Substitutions in a nanobody against the type VI secretion tube protein Hcp

The target is Hcp, the tube protein of a type VI secretion system from Planctomycetota: MTRRSKGSKRPPRLVDVRPQRRTITFREERNSIMAVYLKFDSIDGACTDKGYEKWVMASNYNVLGTRQLMTSAGGGAQTSAERTTGSTVLGPIEAVMNTDKSTAKLLAHTFGGKMVKKVEIAETTTVGGKSELNNHFELSDVLLTLIQIGGDGRGNQQTRVLMMPTKIKHKYQEIDPKDGSLKGTVEGEYDSEAKVAK

The starting binder is a nanobody (VHH) of 117 residues: QVQLQESGGGLVQPGGSLRLSCAASGFTLKNYPMRWYRQAPGEEREFVAFIMPFSVRINYADSVKGRFTISRDNGKNTLYLQMNSLKPEDTAVYFCVAILSNDNESWGQGTQVTVSS

The two are predicted to dock like this:
């Protein structure tokens, strides 16, 4: 409800304000622009952004992993030791991307059950004219288990995929959104075939 | 101020090796995509190699794959191109390039490599 009902007695503040508020927020509160890119080994996308040519531009991603907890006898709560003995499932990992020339090959891989050796997800933050790699995932031996292709008739075409890797590596670089300064890097990885985390 | 300065070019016999260096100032080189390009006289610039931030991905042109190695030394803020098994076709001016953003890239002045049979 962004506007009022017709019963509003005073239209103070004004509030046809969505464009105005967006403009104010964009300029005054932060100088950062985010972008997400995916690279599928041996499959070229249409991205032309410098540094990411032939990648696929994406609007969002979601990395999921779970640990299956064992049920205690009698239905009671698990101890801390029991909670750590369950198995781990990597995925599904979701990406929503621009439909481009990669889509046909991704569709063929999905329906043919053909693995992609490596998939990378790169998220960048651009601050002060510099684009920093903020978040990076490297997925190994990826099986595509879903592809969903849609369009809205206005030039917005998107391709959604679900990915099941056997190994994930994650690198995170903290970046101050106001000035682009680096605050530190952390990493982690998990290999589901070896059941080794680092 | 962002600057790149290439060095290490020169004259070398076919089959020889050279190591190009690209010293960066005004920014931390490891945080950005870095590239080597080359340009022979009368030709367009040709991609040679790139390295992504934190070395998460490295790629080469097919014509140099297996012979050239891109790397960097974070302590010296310097990018390298090790060129082995050089051929006359590798003769060119080699440029170091930093991709600071989609709208902001910085080029060095180039260093000449000549492979003479």
């Amino acid at each position: 409800m962004t506007r009022r009902s017709k019963g509003s007695k005073r239209p103070p503040r004004l509030v046809d304000v969505r464009p105005q508020r967006r403009t104010i927020t964009f300029r005054e509160e932060r100088n950062s622009i985010m972008a997400v890119y995916l690279k599928f080994d041996s499959i070229d996308g249409a991205c032309t952004d410098k540094g990411y040519e032939k990648w696929v531009m994406a609007s969002n991603y979601n990395v999921l992993g779970t640990r299956q907890l064992m049920t205690s006898a009698g239905g009671g709560a698990q101890t801390s030791a029991e909670r750590t003995t369950g198995s781990t499932v990597l995925g599904p990992i979701e990406a929503v991307m621009n439909t481009d020339k990669s889509t046909a090959k991704l569709l063929a891989h999905t329906f043919g059950g053909k693995m992609v050796k490596k998939v990378e997800i790169a998220e960048t933050t651009t601050v002060g004219g510099k684009s920093e790699l903020n978040n990076h995932f490297e997925l190994s031996d990826v099986l595509l288990t879903l592809i969903q292709i849609g369009g809205d008739g206005r030039g917005n075409q998107q391709t959604r995929v679900l990915m099941m890797p056997t190994k994930i590596k994650h690198k995170y670089q903290e970046i101050d959104p106001k000035d682009g300064s680096l605050k530190g890097t952390v990493e982690g990885e998990y290999d589901s075939e070896a059941k080794v985390a680092k | 101020q962002v600057q790149l300065q290439e060095s290490g070019g020169g004259l070398v016999q076919p089959g020889g090796s050279l190591r190009l260096s690209c010293a960066a100032s005004g920014f931390t080189l490891k945080n950005y995509p870095m590239r080597w390009y080359r340009q022979a006289p009368g030709e367009e610039r040709e991609f040679v190699a790139f390295i992504m931030p934190f070395s998460v991905r490295i790629n080469y042109a097919d014509s140099v794959k297996g012979r050239f190695t891109i790397s960097r030394d974070n302590g010296k803020n310097t990018l390298y191109l090790q060129m082995n098994s050089l051929k006359p076709e590798d003769t060119a001016v080699y440029f170091c390039v930093a991709i600071l953003s989609n709208d902001n890239e910085s080029w060095g002045q180039g260093t000449q490599v000549t492979v003479s049979s």

The site on Hcp combines strands and loops. The strands supply E53, E120, the stretch from K130 to L133, H136 and the stretch from K171 to Q173, while the loops supply D49 to Y52, G129 and L182. Residues are numbered sequentially along each chain, without an antibody numbering scheme. All structures here are computed, and every gain, loss or tie in binding is likewise an estimate rather than a measurement.

All three of the binder's complementarity-determining regions (CDRs) reach this site. CDR1 lies against target K130, E132 and L182, and CDR2 against Y52, L133, H136, K171 and Q173. CDR3 touches both the loop around target K50 and the segment from G129 to S131. Each candidate is made from the working design, meaning the best so far, and is compared with it.

The first candidate changes F to Q at position 50, in CDR2, and N to K at position 102, in CDR3. With these substitutions, the binder is predicted to hold the target more firmly. The phenylalanine has no lasting contact with Hcp, whereas the glutamine's amide forms a hydrogen bond to the backbone of target G51. The lysine keeps the asparagine's contact with target D49 but gives up its hydrogen bond to the backbone of K50. A new polar bond and a positive charge beside an aspartate could each help, and their shares cannot be separated. The working design now carries Q50 and K102.

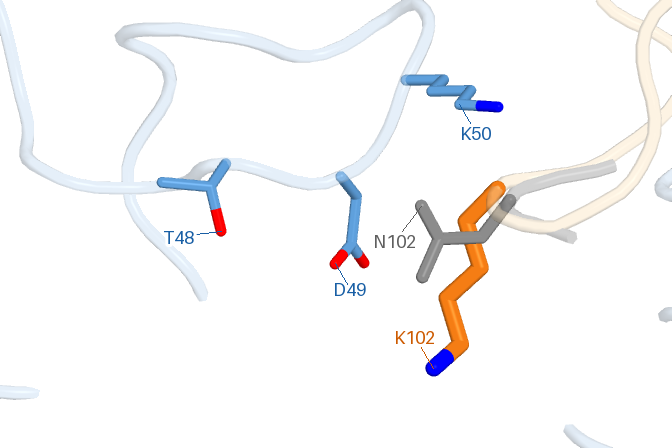
N to K at position 102 beside target T48, D49 and K50, with the old side chain in gray, the new one in orange and the target's residues in blue. Throughout, dashed lines are the polar contacts of just the one model drawn; the text goes by what most predictions agree on, which may be fewer bonds.

The next candidate pairs N to D at position 31, in CDR1, with E to K at position 105, in CDR3. Following these substitutions, the target is expected to be bound far worse than by the working design. The candidate has no reliable modelled pose, so only the old contacts offer clues. Binder N31 rests on target L182 near the acidic E132, and binder E105 forms a salt bridge with target K50. Each substitution could therefore put like charges together, though either might be the main cause. Both are dropped.

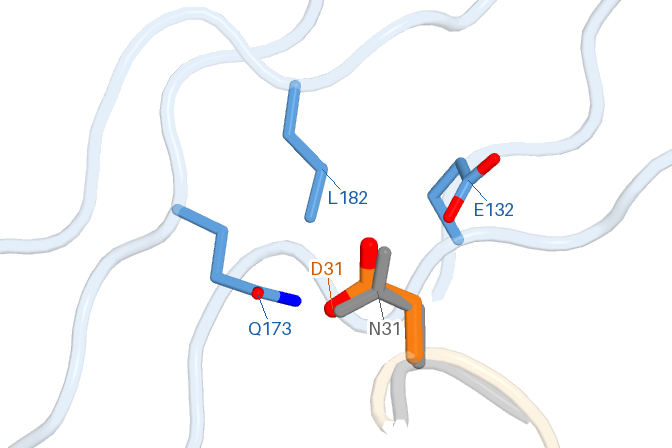
N to D at position 31, laid onto the earlier design's pose, with target E132, Q173 and L182.

Changing S to Y at position 101, in CDR3, presumably makes the binder inferior to the working design in predicted binding. The serine sits against target K130, while the tyrosine lies against T126 and S131 instead. CDR1 picks up contacts with target S131, E132 and L182, but binder R57 no longer packs against target E120. The large ring may be accommodated only by shifting the binder, so that the added contacts bring no net benefit. S101 stays.

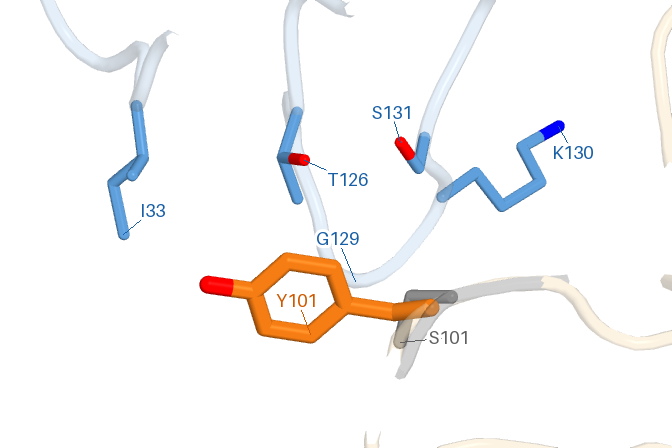
S to Y at position 101, with target T126, G129, K130 and S131.

Two neighbors in CDR2 change next, P to N at position 53 and F to L at position 54. In short, the prediction is much worse. The proline packs against target L133, whereas the asparagine only grazes L133 and Y52. The phenylalanine spreads over target L133, H136, K171 and Q173; the leucine packs only against L133, although it makes a backbone hydrogen bond to K171. Thinner nonpolar packing and the loss of proline's rigidity are both plausible causes. Neither substitution is kept.

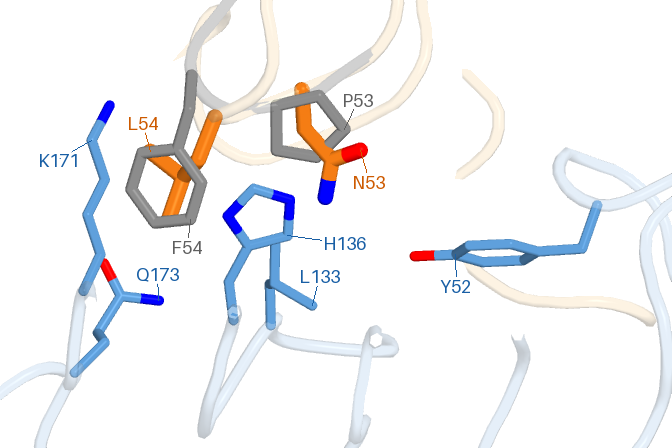
P to N at position 53 and F to L at position 54, with target Y52, L133, H136, K171 and Q173.

With M to D at position 52, in CDR2, and K back to N at position 102, the modelled binder holds the target less firmly. The asparagine stays against target D49 and recovers its hydrogen bond to the K50 backbone. The methionine, however, lies against target G51, Y52 and W55, and the aspartate trades that packing for a negative charge close to target E120. Repulsion on a partly aromatic surface is a likely cost, though removing the lysine may also matter. The working design retains M52 and K102.

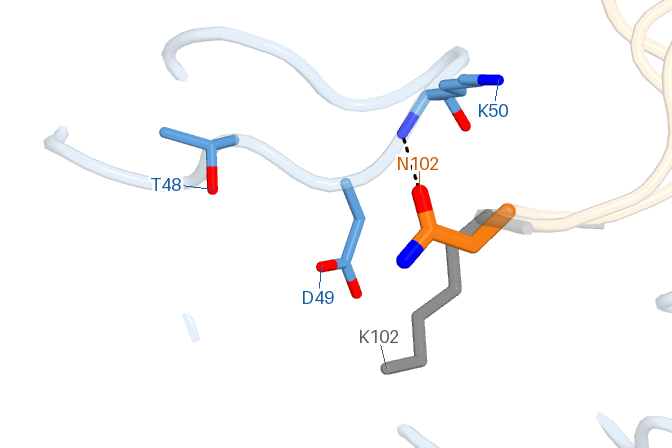
K to N at position 102, with target T48, D49 and K50.

Following I to L at position 99, in CDR3, the target is predicted to be bound worse than by the working design. Both side chains pack against target K50, so the contacts do not explain the difference. Isoleucine branches closer to the backbone, which may suit the local shape better. I99 stays.

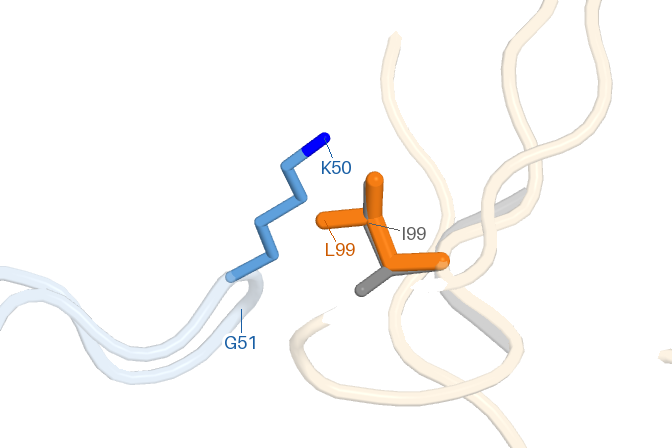
I to L at position 99, with target K50 and G51.

Combining I to Q at position 99 with E to W at position 105 presumably leaves the binder far inferior to the working design, and the prediction yields no trustworthy pose. Both original residues engage target K50, the isoleucine through nonpolar packing and the glutamate through packing and a salt bridge. A lysine offers a hydrocarbon stem and a charged tip, and this pair of substitutions probably removes a good partner for each. Both are discarded.

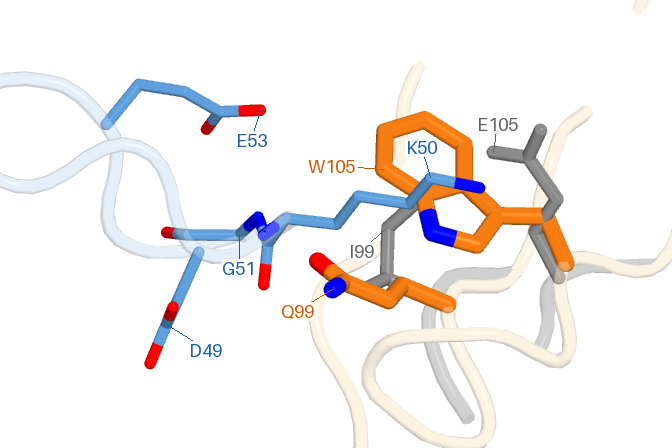
I to Q at position 99 and E to W at position 105, laid onto the earlier design's pose, with target D49, K50, G51 and E53.

Another CDR3 candidate changes L to T at position 100 and S to A at position 101. In a word, the computed effect is neutral. Threonine preserves the leucine's hydrogen bond with target S131, which joins backbone to backbone and needs no particular side chain. Alanine loses the serine's packing against K130 and only brushes the target. Nearby, binder K102 gains a backbone hydrogen bond with target K50 while binder N104 loses its bond to the G129 backbone, changes that may offset each other. The working design is unchanged.

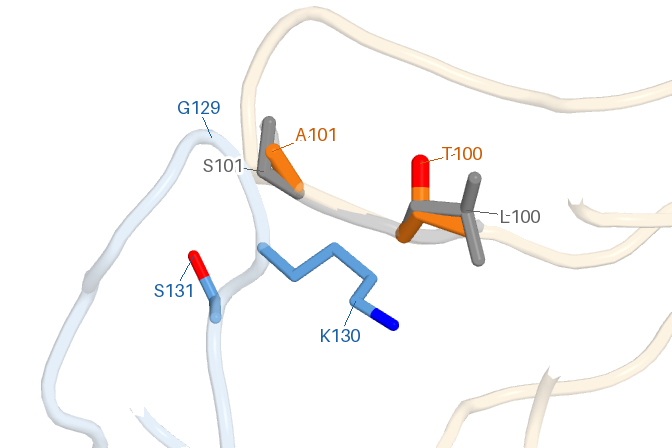
L to T at position 100 and S to A at position 101, with target G129, K130 and S131.

With P to T at position 53 alone, the binder is predicted to grip the target less firmly. Threonine still touches target L133, as proline does, so no lost contact accounts for the result. Proline's ring restricts the backbone and may hold CDR2 in a useful shape, which would also fit the earlier candidate with asparagine here. P53 is retained.

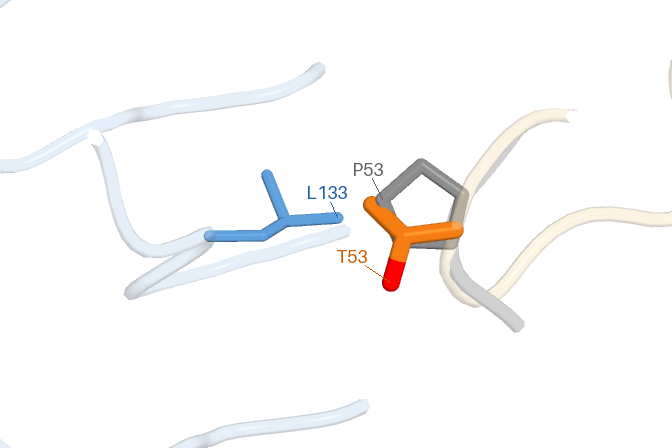
P to T at position 53, with target L133.

Following L to D at position 100, the target is expected to be bound far worse, and no dependable pose emerges. The leucine's backbone bonds to target S131, and the candidate with threonine keeps that bond. The trouble may therefore be aspartate's charge, which is costly to shield from water, or its poor fit to an extended backbone. L100 stays.

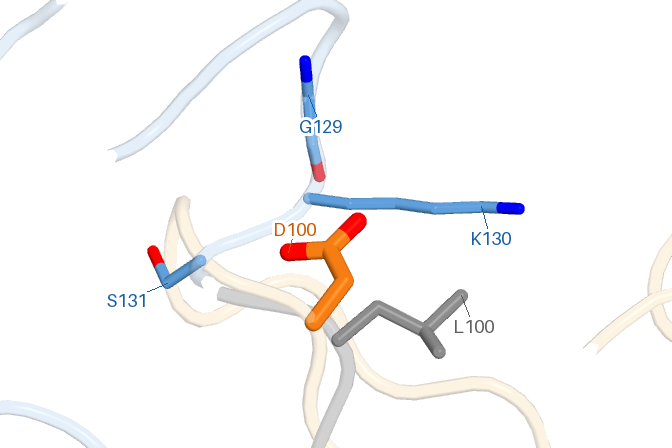
L to D at position 100, laid onto the earlier design's pose, with target G129, K130 and S131.

Changing F to I at position 54 presumably leaves the binder on par with the working design in computed binding. Isoleucine keeps the contacts with target L133 and K171 but does not reach H136 or Q173. The aromatic ring thus seems dispensable, which hints that position 53 contributed much of the loss when both positions changed together. With no clear gain, F54 remains for the next candidate.

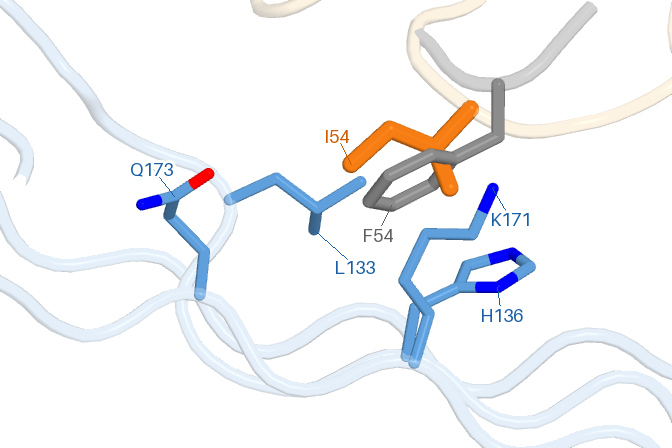
F to I at position 54, with target L133, H136, K171 and Q173.

For S to L at position 101, the one-word prediction is neutral. Leucine keeps the serine's contact with target K130 and adds G129. As in the alanine candidate, binder K102 gains a backbone bond with target K50 and binder N104 loses its bond to G129. This position appears to accept small and medium side chains more readily than tyrosine's ring. The substitution is not adopted.

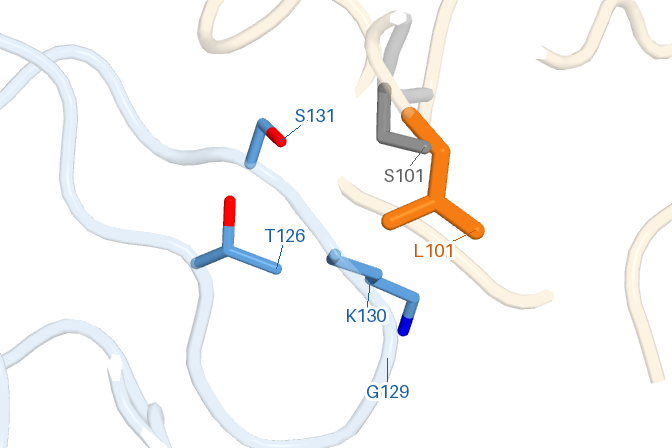
S to L at position 101, with target T126, G129, K130 and S131.

With F to S at position 27, in CDR1, and F to N at position 54, the modelled binder holds the target about as firmly as before. Binder F27 only skims target K130, so little contact is lost when the serine makes none that persists. N54 still lies against target L133, H136 and K171, and it loses Q173 while adding a hydrogen bond to K171. That bond may compensate for the smaller side chain. Neither substitution is carried forward.

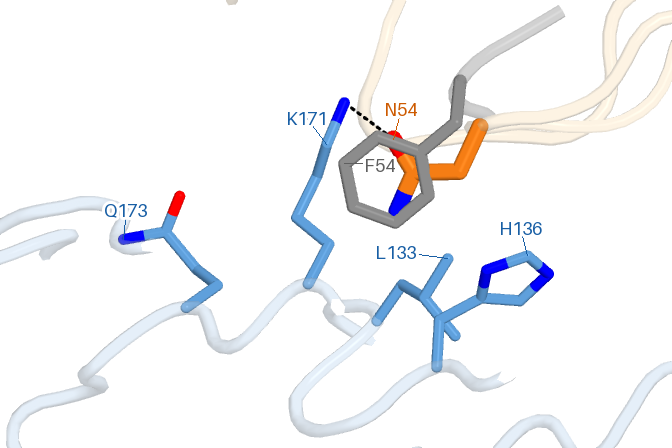
F to N at position 54, with target L133, H136, K171 and Q173.

Following N to R at position 31 and S to D at position 55, in CDR2, the target is predicted to be bound better than by the working design. Arginine keeps the asparagine's contact with target L182 and reaches further, forming a salt bridge with E132 and a hydrogen bond to the G180 backbone. Neither residue at position 55 has a stable contact with the target. CDR2 also resettles: binder F54 exchanges target L133 for L182, V56 picks up L133, and M52 loses G51 and W55. The arginine is the more visible explanation, but an indirect effect of the aspartate cannot be excluded. R31 and D55 join the working design.

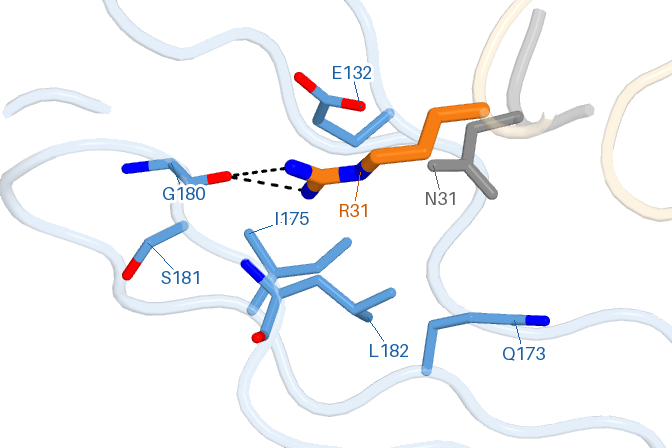
N to R at position 31, with target E132, G180, S181 and L182.

Changing F to M at position 54 presumably makes the binder superior to this updated working design in predicted binding. Here the phenylalanine packs against target Q173 and L182 and makes a backbone hydrogen bond to K171. Methionine keeps that bond and Q173, gives up L182, and adds packing against L133, K171, Y172 and T185. Its flexible, unbranched chain probably follows the strand surface more closely than a rigid ring can. Elsewhere, binder Y32 gains target S131, binder P33 loses target G51, and binder R57 is no longer close to the like charge of target K118. M54 is kept.

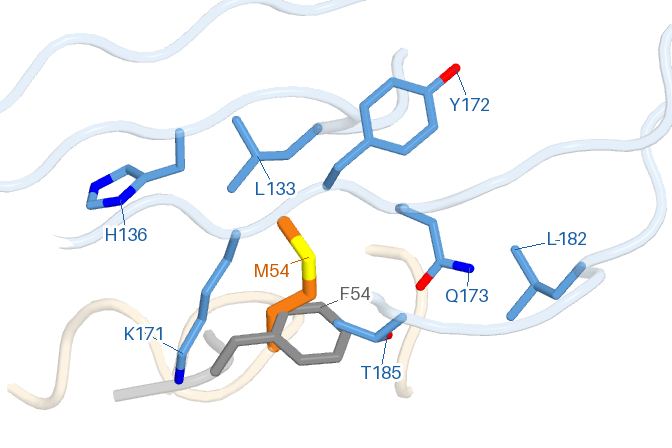
F to M at position 54, with target L133, K171, Y172, Q173 and T185.

This candidate is the best overall. It differs from the start by R31, Q50, M54, D55 and K102, has a confidently modelled interface, and is predicted to bind far better than the starting nanobody.

Its sequence is: QVQLQESGGGLVQPGGSLRLSCAASGFTLKRYPMRWYRQAPGEEREFVAQIMPMDVRINYADSVKGRFTISRDNGKNTLYLQMNSLKPEDTAVYFCVAILSKDNESWGQGTQVTVSS

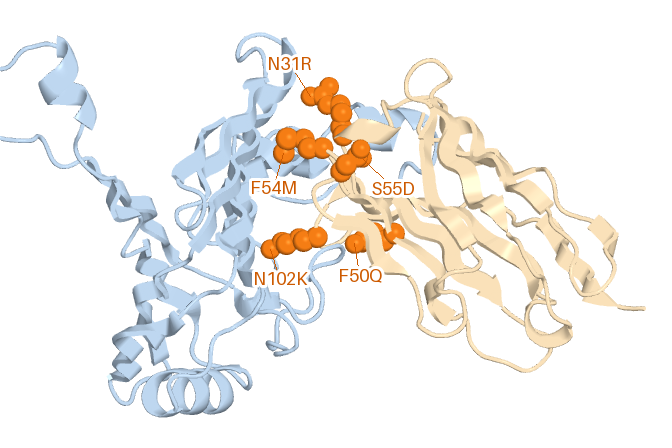
The whole final complex, with the target in pale blue, the binder in pale orange and the side chains that differ from the start as orange spheres.

For this site on Hcp, the predictions favor charge matching combined with well-fitted nonpolar packing. In CDR1, they favor a long, positive side chain at position 31, reaching target E132 and L182, with Y32 also hydrogen bonding to E132. The binder's R35 and R57 pair with target E53 and E120 in the model, although neither is varied. In CDR2, the favored arrangement is methionine at 52 against target Y52, proline at 53 against L133, and a flexible methionine at 54 along K171 to Q173. Q50 and D55 belong to the favored design, but their individual value is unresolved.

In CDR3, the predictions favor isoleucine at 99 and glutamate at 105 around target K50, lysine at 102 beside D49, and an uncharged residue at 100 whose backbone bonds to S131. They argue against aspartate at 100, tyrosine at 101 and the replacements tried for P53 and I99. With less certainty, since these substitutions come in pairs, they also argue against negative charges at 31 and 52 and against giving up the salt bridge at 105.